# Mutating a nanobody against a TonB-dependent receptor

The target was a TonB-dependent receptor from Alphaproteobacteria.

Target sequence, possibly a single domain: MRASSTDPLSQFTVDVVFFSGTEQFATETYQVSATTWYMAEQQALHMSVGSAYDNSRIPDLSRTANVRAA

Starting nanobody, numbered sequentially along the chain: EVQLLESGGGEVQPGGSLRLSCAASGFTVSSYYMSWYRQAPGKQREWVSYILSDGSTNYAESVKGRFTISRDNAKNTLYLQMSSLRAEDTAVYYCAKNDVSDSPGGLRMSPPVWGQGTLVTVKP

The predicted pose of the binder on its target:
């Protein structure tokens, strides 16, 4: 039996907004279990790599993750 | 020039083990967020694991307890130790260098730098 972590998991709703250059063109929302909001944002960014919006044909593609307030 | 070269893929029976390597050049592995992804035929690329610059790790639920990400700073190399392999683990595995930074709109990520991939086949 493994001892439990001292850092409890919380549930976060994280919006990932996709950009082509400075133009926002899509948003995906993820439910993420993580110890901190910062870890939740990191997790959502990694999950977004599987998105249909993560398309190599989109010029200057980038994305941002932000934990949604309550 | 940033380059990533995966190796160590091959055919393995269910329950077997493989260790994937990702040799990096043009940057220091321990200074960046590094990750493994995989893409099975006909599916979108999915995240497997990451290691942060501070050494913290995380795993997709489907591989947790079976896969271990690590790095060797002296060799500038990222590893994925895979054990208890299953047919559903069959995929091309890619290592990636992630560029993640704070921004006014949240935590920002540019497209990862990808390796060429290494094929793992778990025979039925």
């Amino acid at each position: 039996m493994r001892a439990s972590s001292t850092d409890p998991l919380s549930q976060f709703t994280v919006d990932v907004v996709f950009f082509s250059g400075t133009e926002q063109f899509a948003t995906e929302t993820y439910q993420v279990s993580a110890t901190t909001w910062y870890m939740a944002e990191q997790q959502a960014l990694h999950m977004s790599v599987g998105s249909a919006y993560d398309n190599s044909r989109i010029p200057d593609l980038s994305r941002t993750a932000n934990v949604r307030a309550a | 020039e940033v380059q990533l070269l995966e190796s160590g893929g091959g055919e393995v029976q269910p329950g077997g083990s493989l260790r994937l390597s990702c040799a990096a050049s043009g940057f220091t592995v321990s200074s960046y967020y590094m990750s493994w992804y995989r893409q099975a035929p006909g599916k979108q690329r999915e995240w497997v694991s990451y290691i942060l610059s501070d050494g913290s790790t995380n795993y997709a639920e489907s591989v947790k307890g079976r896969f271990t990400i690590s790095r060797d700073n002296a060799k500038n190399t990222l590893y994925l130790q895979m054990s208890s392999l299953r047919a559903e683990d069959t995929a091309v595995y890619y290592c990636a260098k992630n560029d993640v930074s704070d921004s006014p709109g949240g935590l920002r990520m540019s497209p990862p730098v990808w390796g060429q991939g290494t094929l793992v086949t778990v025979k039925p």

All structures and changes in binding described here were predicted, not measured.

## CDR3 residues 107 and 109

The first variant was L107→R. In the binder's CDR3, L107 lay against target Y38, E41, Q42 and L45 and shared a backbone hydrogen bond with target A65. With L107→R, predicted binding weakened, so the starting design remained the parent sequence. The variant could not be placed reliably on the target, but a charged side chain probably suited the leucine's partly nonpolar site poorly.

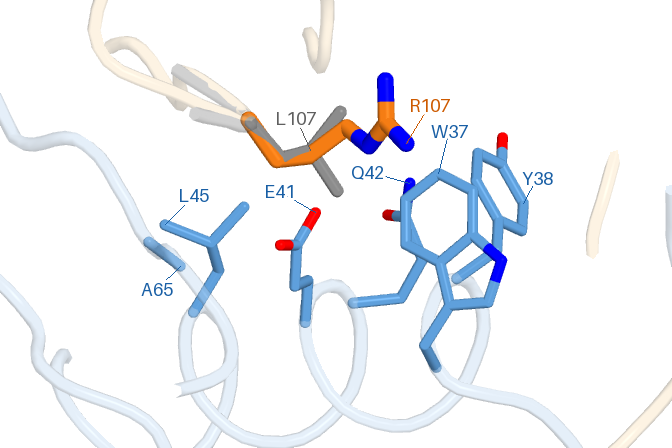
L107→R, with the old side chain in gray, the new one in orange and target residues, including Y38, E41 and L45, in blue. Each close-up shows one of several predicted models, with close polar atoms joined by dashes; some don't hold up in repeat predictions, and the text doesn't count them.

M109→T changed a binder methionine that touched target L45 and R63 and hydrogen-bonded to R63, backbone to backbone. Provided this mutation was present, the binder's hold was expected to loosen sharply, and it was dropped. No dependable structure emerged. Threonine is short and polar, and likely could not fill the methionine's space.

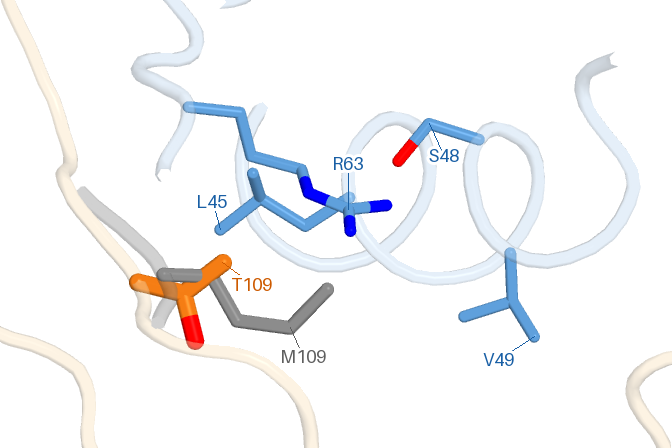
M109→T beside target L45, S48, V49 and R63.

## CDR1 and the target helix

Y33→P removed a CDR1 tyrosine that hydrogen-bonded to target Y38 and Q42 and rested against Q42. The predicted binding outlook was positive, and this variant became the parent sequence.

P33 made no consistent contact with the target. Elsewhere, target H46 lost its hydrogen bond to binder Y37 and gained one to binder N98. The benefit may therefore have been indirect, with removal of the bulky ring letting the interface settle differently.

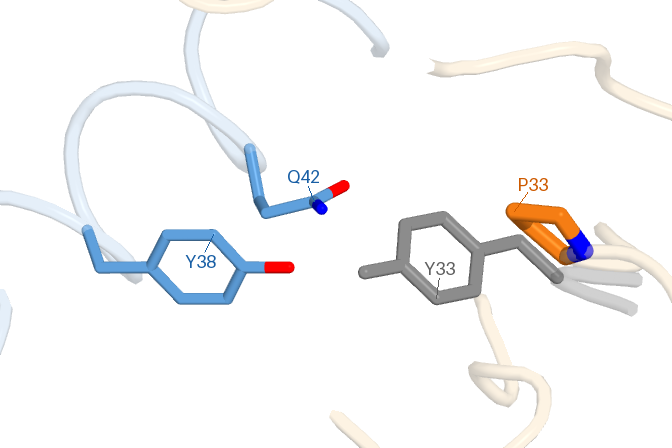
Y33→P beside target Y38 and Q42.

## CDR2 and the CDR3 segment along the target strand

One variant combined L52→I and M109→V. Binder L52, in CDR2, touched target Q42, while M109 sat against target L45 and R63. The pair was classed as strongly affinity-lowering in the prediction and was discarded. The complex was too uncertain to read contacts from. Valine is short and β-branched like threonine, which made position 109 the natural suspect, but neither mutation was tested alone.

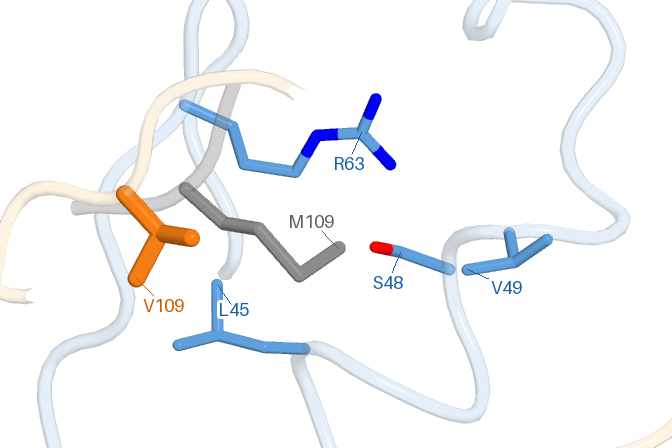
M109→V beside target L45, S48, V49 and R63.

G105→S added a small side chain to a CDR3 glycine whose backbone hydrogen-bonded to target N66. As for predicted binding, it was essentially unaffected, and the parent sequence was retained. Serine kept the same bond, plausibly because that interaction needed no particular side chain.

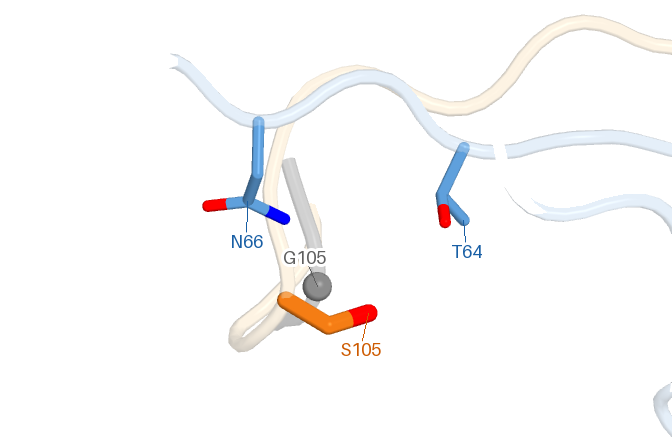
G105→S beside target T64 and N66.

L107→R was then made in the parent sequence carrying P33, where the leucine still contacted target Y38, E41, Q42, L45 and A65. The variant showed much poorer predicted binding and was set aside.

This time the contacts could be read. R107 formed a salt bridge with target E41, still touched Y38 and L45, and kept the backbone bond to A65, but lost Q42. Binder S56 also reached target M39. The salt bridge apparently could not repay the loss of leucine's fit and the cost of partly burying a charge.

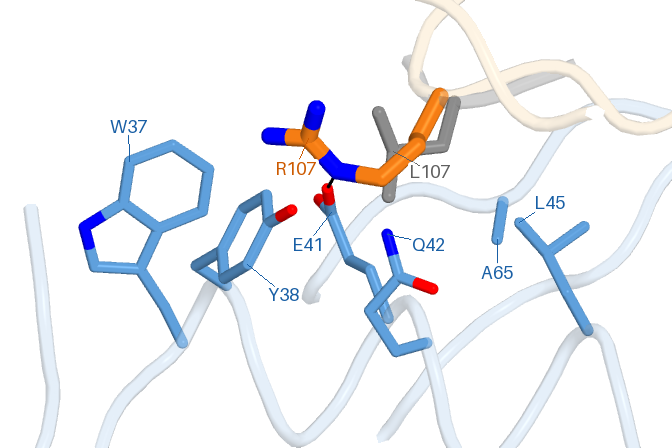
L107→R among target Y38, E41, Q42, L45 and A65.

M109→T was also repeated alongside P33, again replacing the methionine next to target L45 and R63. With this mutation, computed binding weakened greatly, so methionine stayed. The binder again had no reliable placement, suggesting that the CDR1 change had not eased its dependence on this side chain.

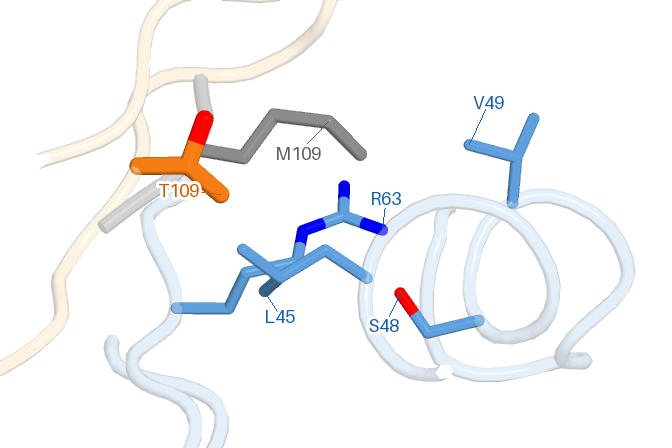
M109→T with target L45, S48, V49 and R63.

R108→Y and M109→W came together. Binder R108 hydrogen-bonded to target S62 and lay along S62 and T64, while M109 met target L45 and R63. Provided both mutations were present, the hold was predicted to loosen severely, and neither was kept. The modelling gave no trustworthy arrangement. A rigid tryptophan may have been too bulky where methionine could bend to fit, though losing the arginine could also have contributed.

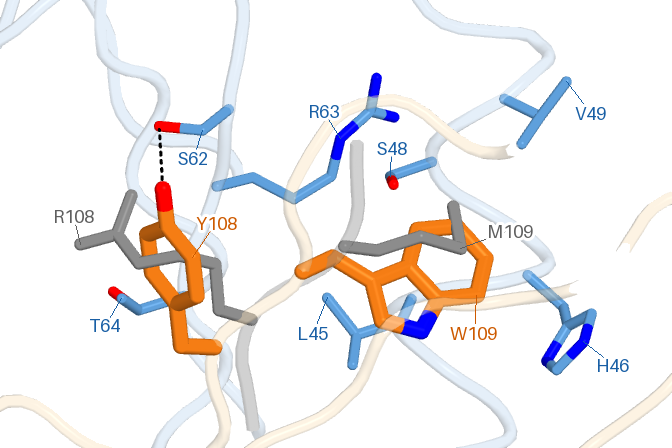
R108→Y and M109→W near target L45, V49, S62, R63 and T64.

G105→H put a larger residue at the binder glycine that bonded to target N66 through its backbone. The predicted outlook was neutral, leaving the parent sequence unchanged. H105 only grazed target T64 and N66, and the hydrogen bond was gone, so that bond probably contributed little by itself.

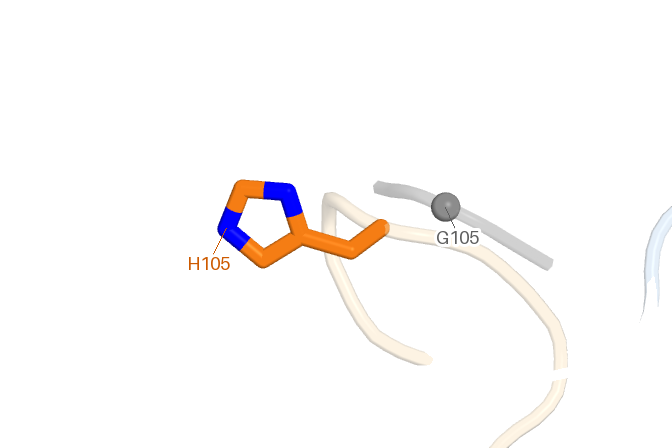
G105→H, with no target residue near enough to be drawn.

G106→Y altered the neighboring binder glycine, which had only glancing contact with target E41, A65 and N66. The variant was classed as affinity-preserving in the prediction and was not adopted. The tyrosine settled against target T64 and N66, so there seemed to be room for a ring but little net reward for it.

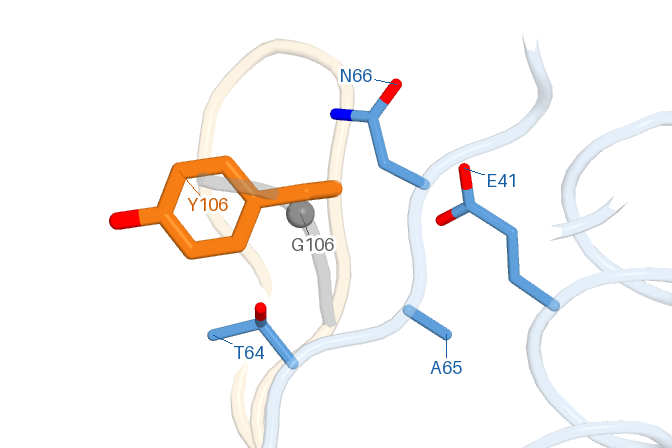
G106→Y near target E41, T64, A65 and N66.

G106→L replaced the same lightly engaged glycine with an aliphatic residue. In this case predicted binding suffered, and the glycine stayed. L106 touched target T64, but binder V100 lost its contact with target L45, and binder G105 lost its bond to target N66. Since the larger tyrosine was tolerated, size alone was an unlikely cause. Leucine's branched shape may have shifted the loop.

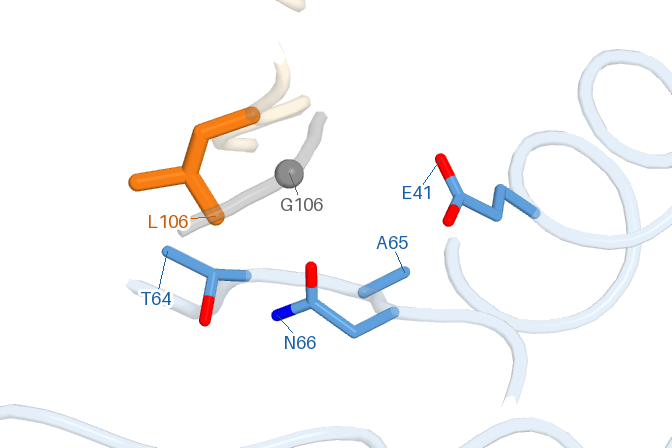
G106→L near target E41, T64, A65 and N66.

## CDR3 around target L45

V100→A trimmed a CDR3 valine that leaned on target L45. The variant showed far poorer computed binding and was rejected. No clear binding arrangement remained. The valine may have both covered the hydrophobic L45 and braced the loop, jobs for which alanine would be too small.

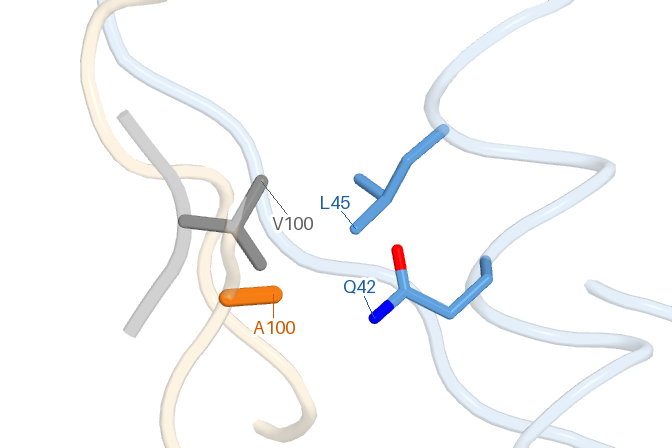
V100→A beside target Q42 and L45.

L107→K replaced the binder leucine nestled among target Y38, E41, Q42 and L45. With L107→K, predicted binding weakened drastically, and leucine was retained. The lysine touched only target Y38, and even the backbone bond to A65 disappeared. Together with the arginine variants, this suggested that the site preferred a compact hydrophobic group to a long cation, despite the nearby glutamate.

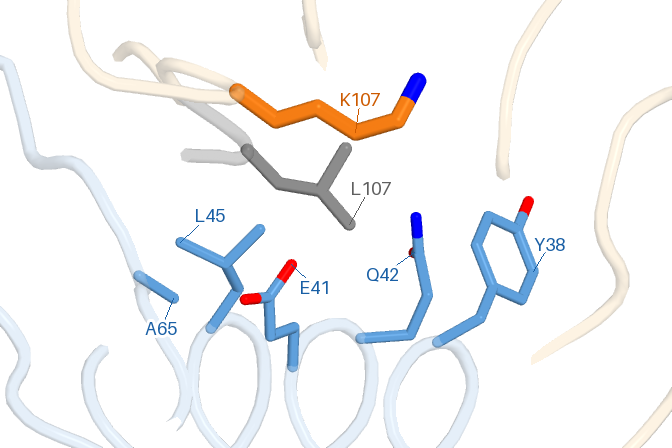
L107→K among target Y38, E41, Q42, L45 and A65.

V100→I lengthened the binder valine facing target L45 by one carbon. Provided isoleucine was present, the hold was expected to tighten, and the mutation joined P33 in the parent sequence. I100 still contacted L45 and gained no new partner. It probably filled the same space more completely, which would fit the loss seen with alanine.

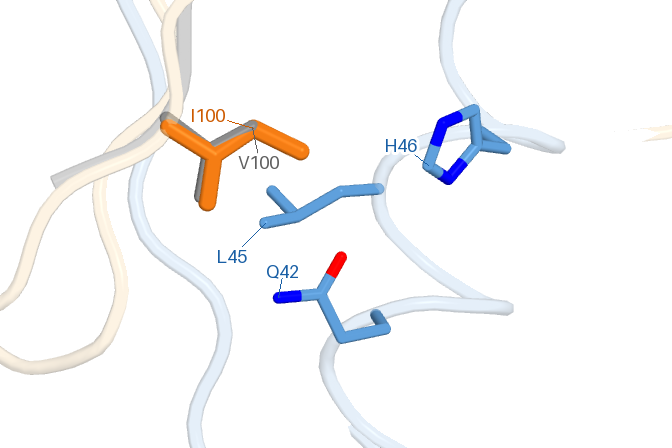
V100→I beside target Q42, L45 and H46.

## The helix face from target M39 to H46

N58→D and N98→D turned two binder amides into acids. N58, in CDR2, hydrogen-bonded to target Q43, and N98, in CDR3, to target H46. The predicted binding outlook was positive, and both entered the parent sequence.

Each aspartate kept its hydrogen bond, and D58 also touched target M39. Further contacts appeared between binder Y37 and target H46, binder Q44 and target G50, and binder R108 and target S62. Carboxylates are strong hydrogen-bond acceptors and may have suited the glutamine and histidine better, but the gain could not be assigned to either mutation alone.

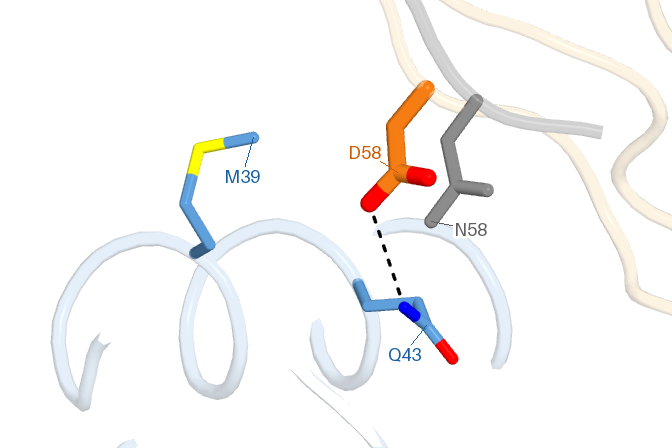
N58→D beside target M39 and Q43.

Y50→F removed the hydroxyl from a CDR2 tyrosine that lay against target Q42 and H46. The variant was classed as affinity-enhancing in the prediction and became the parent sequence.

F50 contacted target M39 and Q43 as well as Q42 and H46. Binder Y37 gained a hydrogen bond to the backbone of target H46, binder D98 pressed against that histidine, and binder S56 met target M39. The hydroxyl had made no hydrogen bond to the target, so removing it likely let the ring sit closer without burying a polar group.

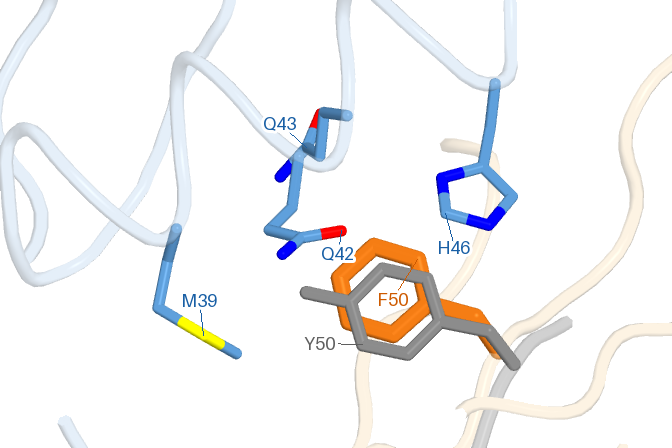
Y50→F among target M39, Q42, Q43 and H46.

S56→I and D58→H were made together in CDR2. Both original residues touched target M39, and D58 also lay against target Q43 and hydrogen-bonded to it. Here predicted binding suffered heavily, and the parent sequence stood. With no credible structure for the variant, contacts could not explain the loss. Two larger side chains may have crowded M39, or the bond to Q43 may have broken.

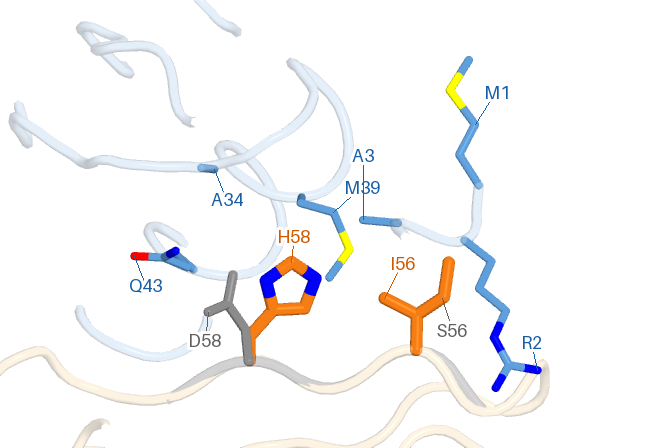
S56→I and D58→H laid onto the parent sequence's pose, near target residues including M1, R2, A34, M39 and Q43.

## The whole interface

The best design carried Y33→P, Y50→F, N58→D, N98→D and V100→I. It was predicted to bind far better than the starting nanobody, and its interface was modelled with confidence.

Final sequence: EVQLLESGGGEVQPGGSLRLSCAASGFTVSSYPMSWYRQAPGKQREWVSFILSDGSTDYAESVKGRFTISRDNAKNTLYLQMSSLRAEDTAVYYCAKDDISDSPGGLRMSPPVWGQGTLVTVKP

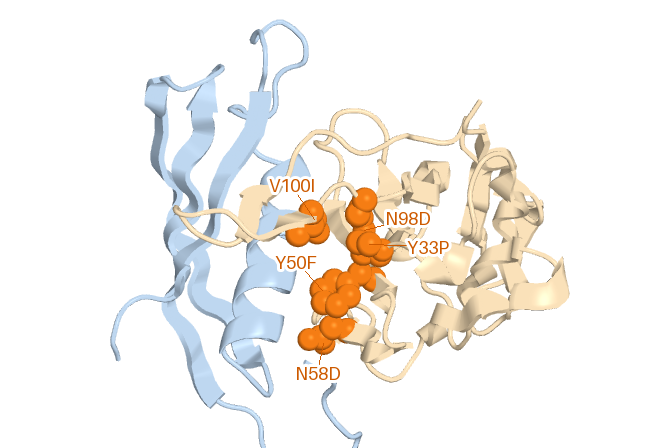
The final complex, with the target in pale blue, the binder in pale orange and side chains that differ from the start as orange spheres.

The predictions favored a CDR3 that paired its backbone with the target strand at R63 and A65 while placing well-fitted hydrophobic side chains around target L45. That meant leucine at binder position 107, flexible methionine at 109, and isoleucine ahead of valine at 100.

Along the target helix, they favored phenylalanine at binder position 50 and, tested as a pair, aspartates at 58 and 98 facing target Q43 and H46. Proline was preferred to tyrosine at binder position 33, despite the lost hydrogen bonds. The binder's framework residues Y37, W47 and W114 together covered target Q43, H46, M47 and V49, though they were never mutated.

The binder changes to avoid, by these predictions, were positive charge at 107, threonine at 109, alanine at 100 and leucine at 106. Paired mutations that put valine or tryptophan at 109, or enlarged both 56 and 58, were also strongly disfavored. Serine or histidine at 105 and tyrosine at 106 were tolerated but offered no predicted gain.